Student: The target is a bacterial DUF2283 domain-containing protein, with this sequence: MQSTTYTYDETSDTLSISFAPGERATGVELTDHIILRINKAERRAIGMTVLDYSLVAQATEIGPRSFPLIGLMELSAEMRELVIDILRREPVNEIVALSAYTPSMSEQIPIIWLHPLTISA

The starting minibinder has this sequence: GPPPRYKAHLAPNLGDPDDPDYVFLLVEVYYDPNGPPDHYAVRMPRSDFEEIHAEVLAELEEAGLLDDEDAYNEVLGDKVVARIRANQ

A model of the two together, with the target as the first chain:
């Protein structure tokens, strides 16, 4: 029986999220602020680390802050597809929303933002 | 100081299937004109977007900029932000 645990360190402004405590994981830098920890063989999330949490979770008049997933551009196609698959499923999709934008007709850039109700509550 | 520059882009949702009555937009805000923008996700009714889109095209046509994608994104950004503020 596992449940999601959240640990916030006020000194470093870092939110650590554990889906599977004590399990080995590979870290994947999604952005400068967000690291996903995964089990590659089982294709599932182990945890997530949000740096600069106050900035990442900032409610603004415009909307939630969003972040292009520039870290995915450095991954192999196989690893990129695995990471996107994990982001789209429980438990991760309850914490982040995933979308994309198209700066040109031939380019699509994935973006994420935190669900305010899932994290802020 | 002067207001920041804005740009906006359509941002189709890669997650759960969306309600077809809504669109997602990426809004870029250039608080530092020489630096990278901050990015914001905006969800808006499709009918509101279609109204704004028509206004953007009319403004670009008057300016002779219909083929200028960057001008489109800047005018769209200005109007999206104005609409958000008007609704607050």
């Amino acid at each position: 029986m596992q449940s999601t645990t959240y640990t916030y360190d006020e000194t470093s402004d870092t939110l650590s999220i554990s889906f599977a405590p004590g399990e080995r994981a590979t870290g994947v830098e999604l952005t400068d602020h967000i690291i996903l920890r995964i089990n590659k063989a089982e294709r599932r999330a182990i945890g997530m680390t949000v740096l600069d949490y106050s900035l990442v979770a900032q409610a603004t008049e415009i909307g939630p802050r969003s972040f292009p997933l520039i870290g995915l551009m450095e991954l192999s196609a196989e690893m990129r597809e695995l990471v996107i698959d994990i982001l789209r499923r429980e438990p991760v999709n309850e914490i982040v929303a995933l979308s994309a934008y198209t700066p040109s007709m031939s380019e699509q850039i994935p973006i994420i933002w935190l669900h305010p109700l899932t994290i802020s509550a | 100081g002067p207001p920041p520059r804005y740009k906006a882009h359509l941002a189709p949702n890669l997650g759960d299937p969306d309600d077809p009555d809504y669109v997602f937009l990426l809004v870029e805000v250039y608080y530092d004109p020489n630096g990278p923008p901050d990015h914001y996700a905006v969800r808006m009714p499709r009918s509101d977007f279609e109204e704004i889109h028509a206004e953007v095209l009319a403004e670009l046509e008057e300016a002779g900029l219909l083929d200028d994608e960057d001008a489109y994104n800047e005018v769209l950004g200005d109007k999206v932000v104005a609409r958000i503020r008007a609704n607050q």

All structures and outcomes here come from computation, not from laboratory measurement.

What does H39L/R85Y do to the binder?

Tutor: This design is predicted to bind more weakly than the start. Binder H39, in strand 3, pairs its backbone with target S66 and rests against P68, while binder R85, in helix 2, forms a salt bridge with target E61. Tyrosine cannot supply that charge, but the variant has no reliable modelled complex, and either substitution could be responsible. The start remains the incumbent, the best design so far.

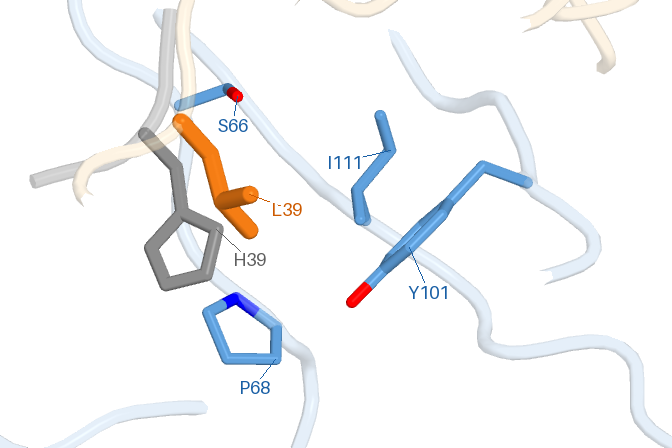
H39L is shown near target S66, P68 and Y101, with the old side chain gray, the new one orange and target residues blue. Here and below, any dashes link polar atoms that lie close in one sampled model; the text goes by what most predictions agree on, which may be fewer bonds.

Student: What about N13E/R85E?

Tutor: Predicted affinity falls sharply. In the incumbent, the backbone of N13, in strand 1, hydrogen-bonds to target S99. The variant cannot be placed with confidence, but R85E would put a negative charge beside target E61, plausibly turning attraction into repulsion. N13E may add its own cost.

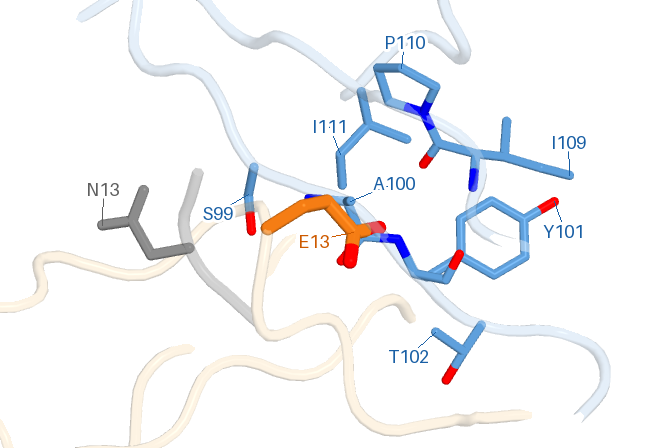
N13E is shown near target S99, A100 and Y101, with the variant laid onto the earlier design's pose.

Student: How does H39M/I84W fare?

Tutor: It is predicted to be severely damaging. Binder I84, in helix 2, is one of several side chains gathered around target I62. Tryptophan may be too large for that cluster, and methionine may fit target P68 less well than histidine. Without a dependable structure, both remain guesses.

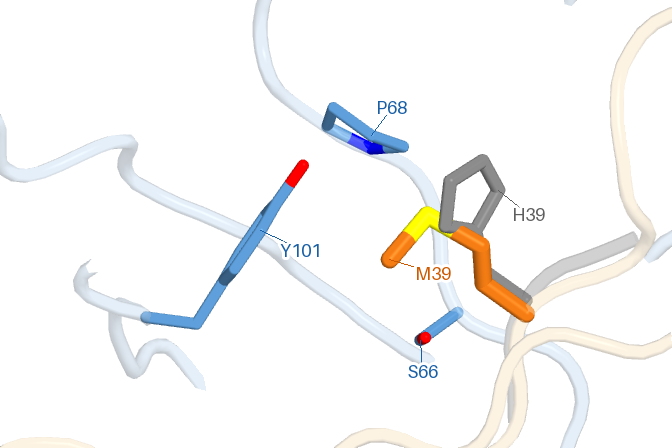
H39M is overlaid on the earlier design's pose beside target S66, P68 and Y101.

Student: And L10V/L26Y?

Tutor: The pair is predicted to be tolerated, without a gain, so the incumbent stays. Binder position 10, in strand 1, only grazes the target with either side chain. In strand 2, tyrosine keeps L26's contact with target Y101 and also reaches I111, but the backbone hydrogen bond from binder L14 to target R88 disappears. These changes may offset each other.

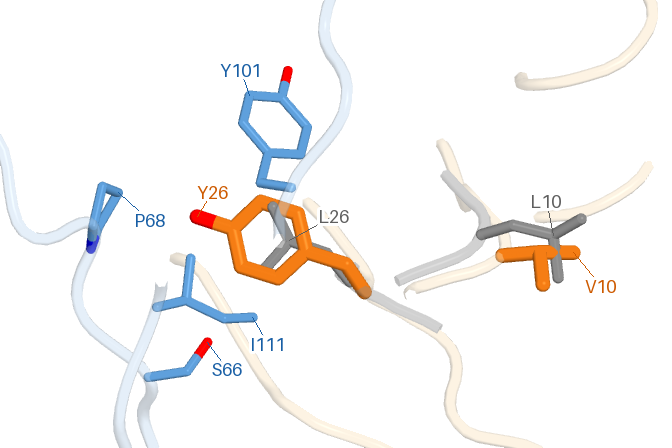
L26Y and L10V are shown with target S66, P68, Y101 and I111.

Student: What happens with H39L/A41L?

Tutor: Predicted affinity falls. Binder A41, in strand 3, pairs its backbone with target P64 and touches W113. The new contacts are uncertain. Every design so far that replaces H39 does worse, which hints that histidine suits this spot, though each carries a second substitution.

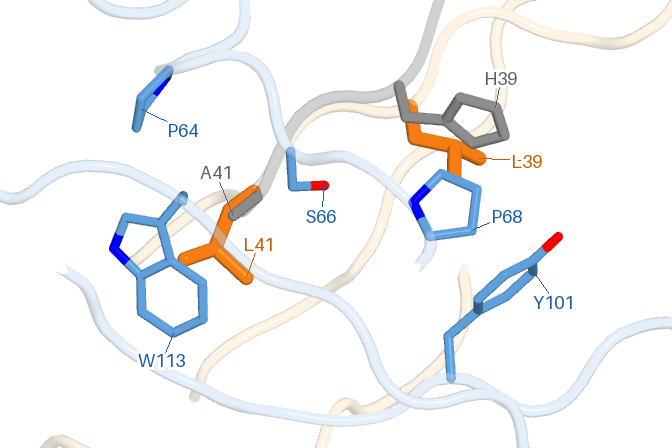
H39L and A41L are shown with target P64, S66, P68 and W113.

Student: What does Y40H do alone?

Tutor: Predicted affinity is essentially unchanged. Binder Y40, in strand 3, lies against target loop residues T60, I62 and R65. Histidine keeps those contacts and adds hydrogen bonds to T60 and the backbone of G63. Burying polar groups costs them their bonds to water, which may explain why nothing is gained. Y40 stays.

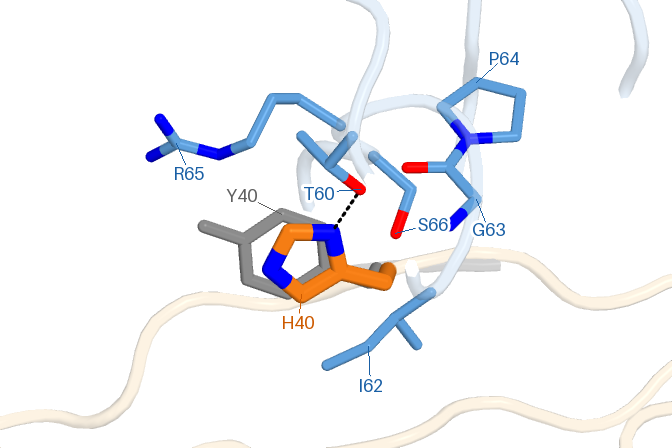
Y40H is shown beside target T60, I62, G63 and R65.

Student: How about D16Q/V27Y?

Tutor: That design is predicted to bind more weakly. Binder D16, in a loop, only brushes target R88 and N93, whereas binder V27, in strand 2, sits against target I62. Tyrosine might crowd that site, but the modelled complex is too uncertain to show this or to clear D16Q.

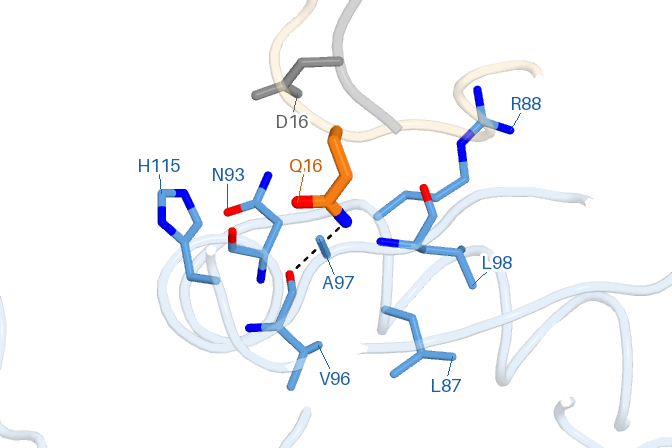
D16Q is shown near target R88, N93 and H115.

Student: What comes of P12W/F24L?

Tutor: It is predicted to bind much more tightly and becomes the incumbent. In strand 1, W12 keeps proline's backbone pairing with target A100, loses a backbone hydrogen bond to S99, and spreads over A100, Y101, T102 and Q108. In strand 2, L24 contacts target W113, as phenylalanine does in the start. The added packing could help, as could removing proline, which suits strands poorly, but the credit cannot be divided between the substitutions.

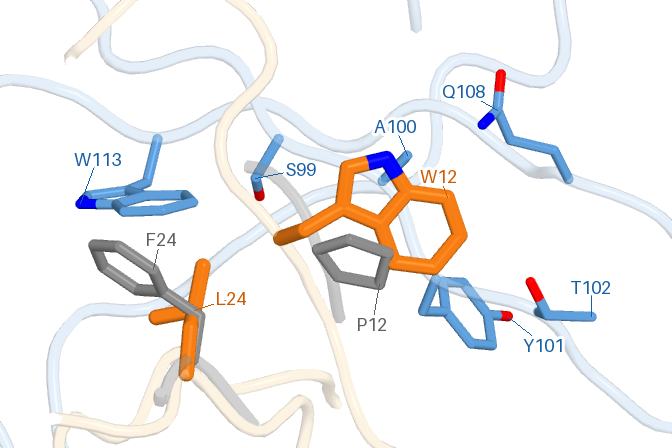
P12W and F24L are shown with target A100, Y101, T102, Q108 and W113.

Student: On that background, what does W12I do?

Tutor: It is predicted to be tolerated, with no advantage, so W12 stays. Isoleucine retains the backbone pairing and packing with target A100 but gives up Y101, T102 and Q108. Tryptophan's wide reach therefore seems dispensable, and a side chain that favors a strand may matter more.

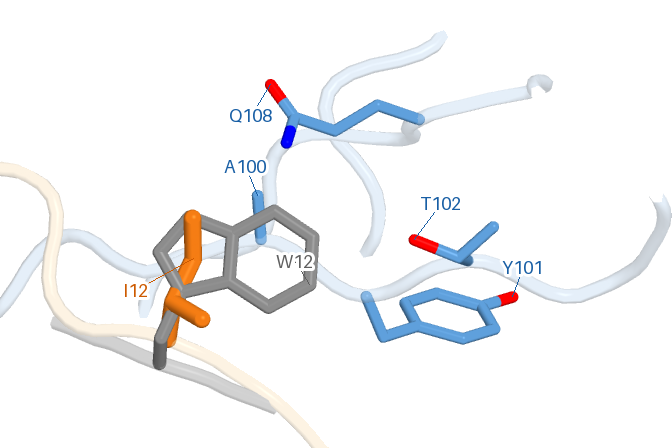
W12I is shown beside target A100, Y101, T102 and Q108.

Student: And V42I?

Tutor: Predicted affinity holds steady, and V42 is kept. This strand 3 valine nestles against target I62, while isoleucine, although larger, only skims I62 and G63. The extra carbon apparently finds nothing useful to fill.

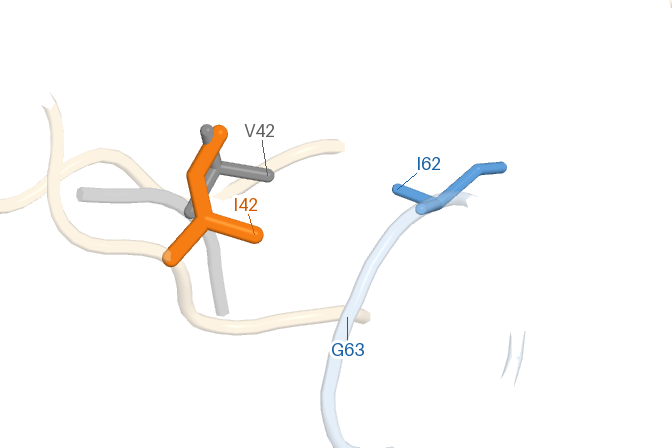
V42I is shown next to target I62 and G63.

Student: What is the result of L24V/I84A?

Tutor: The pair is predicted to be damaging. Binder V24 still meets target W113, and binder A84 still meets target I62, so the contacts alone do not explain the loss. Shorter side chains may cover these hydrophobic partners less completely.

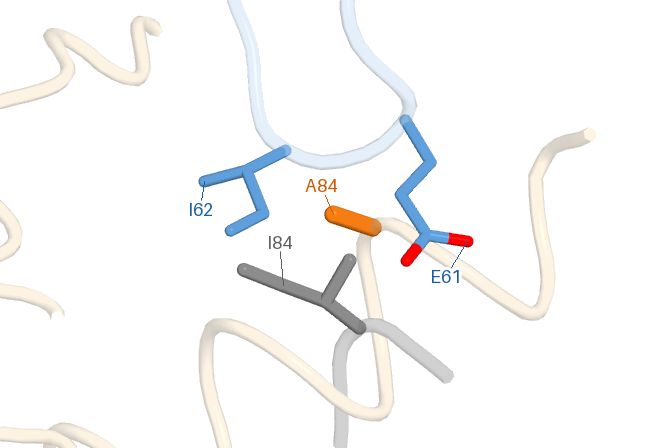
I84A is shown beside target E61 and I62.

Student: How does W12L/Y40N compare?

Tutor: It is predicted to bind more weakly than the incumbent. Binder L12 keeps the backbone pairing with target A100 but none of tryptophan's packing. Binder N40 touches target I62 and hydrogen-bonds to T60 and G63, yet loses packing against T60 and R65 and a backbone hydrogen bond to S66. A new contact between binder Y6 and target I62 does not make up the difference. Since histidine is tolerated at 40, a ring may matter there, though W12L could also be at fault.

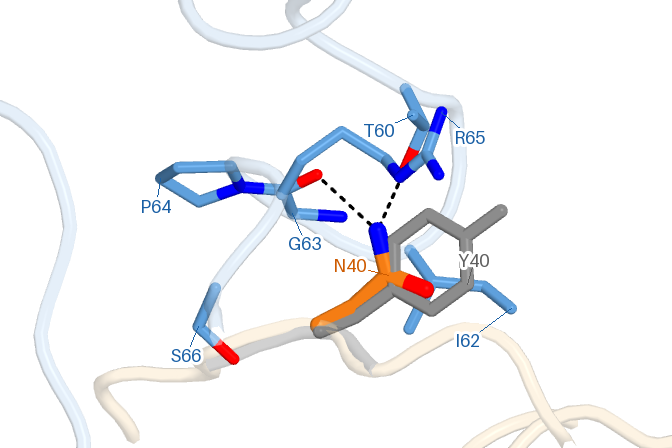
Y40N is shown with target T60, I62, G63, R65 and S66.

Student: What about A41M?

Tutor: Predicted affinity rises, making this the incumbent. Methionine preserves the backbone pairing with target P64 and the contact with W113, and extends to S66 and I111. As the only substitution, it earns the credit: its flexible, nonpolar chain probably fills space that alanine leaves empty. The earlier A41L comes paired with H39L, so it cannot tell us whether branched leucine would also fit.

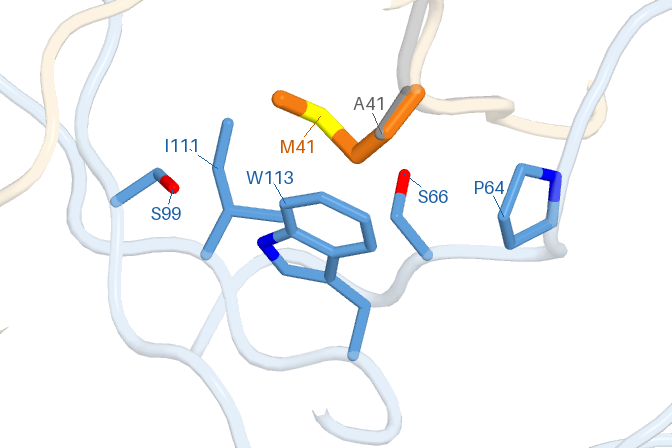
A41M is shown among target P64, S66, I111 and W113.

Student: What does L14R/Q88R do?

Tutor: Predicted affinity falls steeply. Binder L14, in the loop after strand 1, lies on target L98, S99 and A100, and its backbone bonds to target L98 and R88. The binder's terminal Q88 hydrogen-bonds to the backbone of target E61. No trustworthy arrangement emerges for the variant. A charge in place of leucine's nonpolar packing is a plausible cause, but Q88R may contribute.

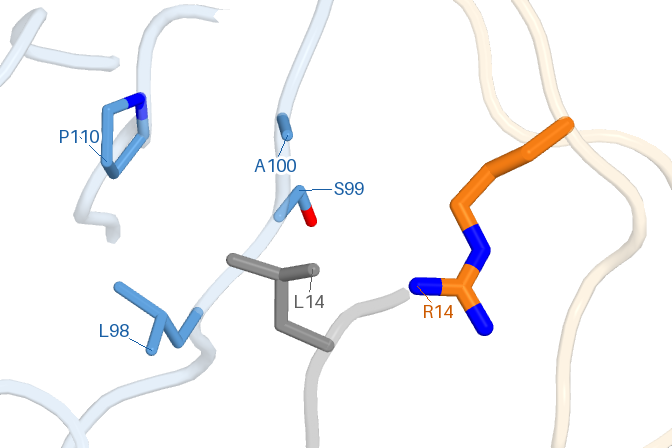
L14R is laid onto the earlier design's pose near target L98, S99, A100 and P110.

Student: And L26V?

Tutor: This substitution is predicted to be advantageous and is carried forward. Valine touches target Y101 and I111 just as leucine does, and the gains appear in strand 1. Binder H9 now rests against target T102 and P103, and binder L10 pairs its backbone with T102. The smaller side chain may let that strand settle closer, although tyrosine's earlier tolerance suggests that size is not the whole story.

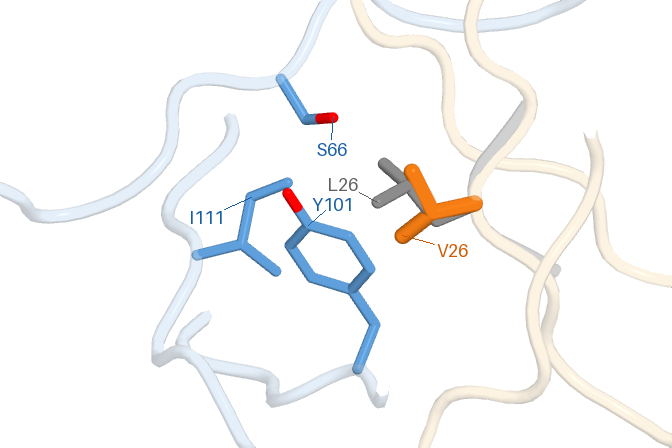
L26V is shown with target S66, Y101 and I111.

Student: How does N13Y/L24F turn out?

Tutor: The design is predicted to bind more weakly. Binder N13 hydrogen-bonds to target S99, and tyrosine trades that bond for packing on A97 and W113. Binder F24 also presses on W113, which L24 now scarcely reaches. Elsewhere, the backbone of binder W12 gains a bond to target S99, while binder H9 loses its packing on T102. Losing asparagine's bond or crowding two rings around W113 could each explain the result.

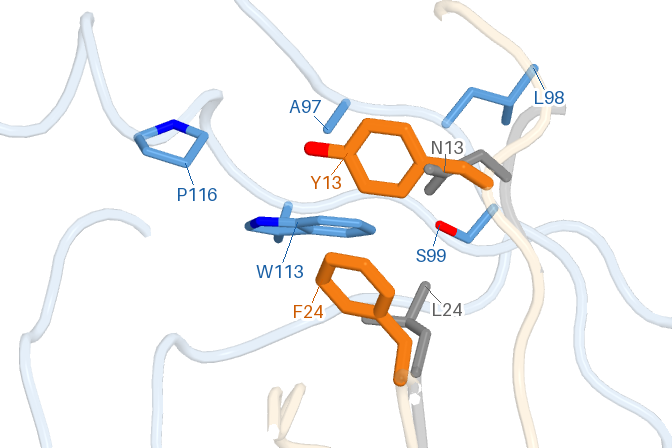
N13Y and L24F are shown near target A97, S99 and W113.

Student: What happens with H39R/M41K?

Tutor: It is predicted to bind far more weakly. Both positions keep their backbone pairing, and binder R39, K41 and E28 even add hydrogen bonds, K41 to target S99 and the others to Y101. However, binder positions 26, 39 and 41 all lose contact with target I111, and strand 1 loses H9's packing and L10's backbone pairing with target T102. The likely lesson is that polar bonds compensate poorly for putting charges on a hydrophobic patch.

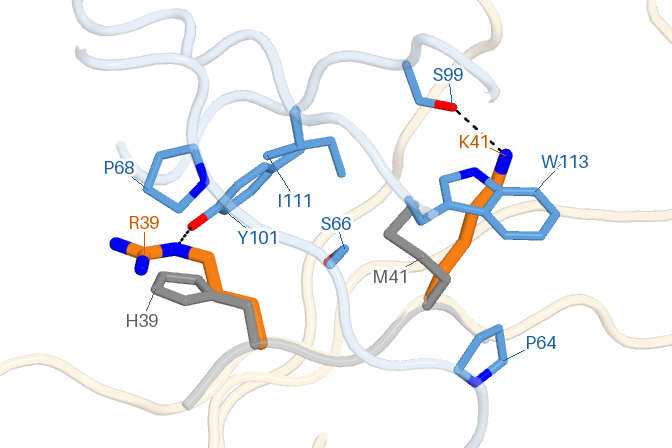
M41K and H39R are shown with target S99, Y101, I111 and W113.

Student: What about L10Y?

Tutor: Predicted affinity stays about level, and the incumbent stands. Either residue at binder position 10 pairs with target T102 through its backbone, which probably explains why the side chain matters little.

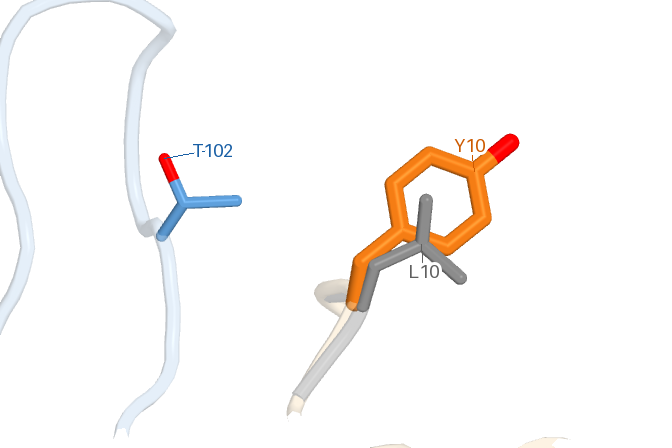
L10Y is shown beside target T102.

Student: Which design is best overall?

Tutor: The one carrying P12W/F24L/L26V/A41M. It has a confidently modelled interface and is predicted to bind much more tightly than the start. Its sequence is: GPPPRYKAHLAWNLGDPDDPDYVLLVVEVYYDPNGPPDHYMVRMPRSDFEEIHAEVLAELEEAGLLDDEDAYNEVLGDKVVARIRANQ

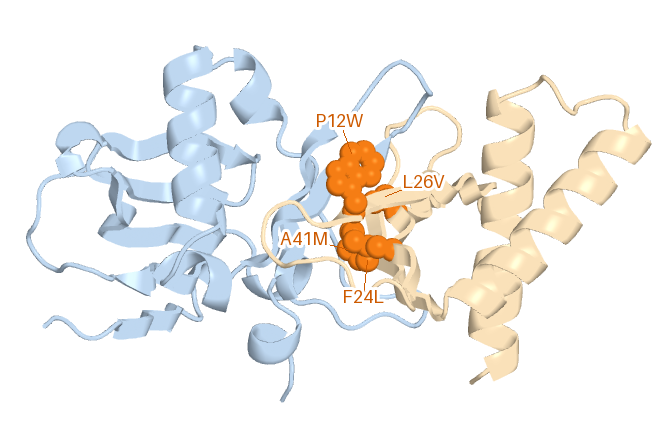
The whole final complex is shown with the target pale blue, the binder pale orange and side chains that differ from the start as orange spheres.

Student: So what does this target want from a binder?

Tutor: The predictions favor backbone pairing supported by well-fitted nonpolar side chains. Binder positions 10, 12 and 14 pair with target T102, A100 and L98, while 39 and 41 pair with target S66 and P64. Around target Y101, I111 and W113, the clearest preferences are for methionine at binder position 41 and compact valine at 26. Tryptophan or isoleucine serves at 12, alongside leucine at 24, and position 10 is permissive.

Target I62 is enclosed by binder V27, Y40, V42 and I84, with histidine tolerated at 40 and isoleucine at 42. Nearby, binder D38 and R85 form salt bridges with target R65 and E61, respectively.

The predictions also favor keeping binder N13, L14 and H39, and avoiding charge at 14, 39 and 41, an acid at 85, and large aromatics at 27 and 84. Those cautions rest on paired substitutions, so they are less certain position by position. Across the series, extra hydrogen bonds alone do not ensure higher predicted affinity, least of all when hydrophobic packing is given up for them.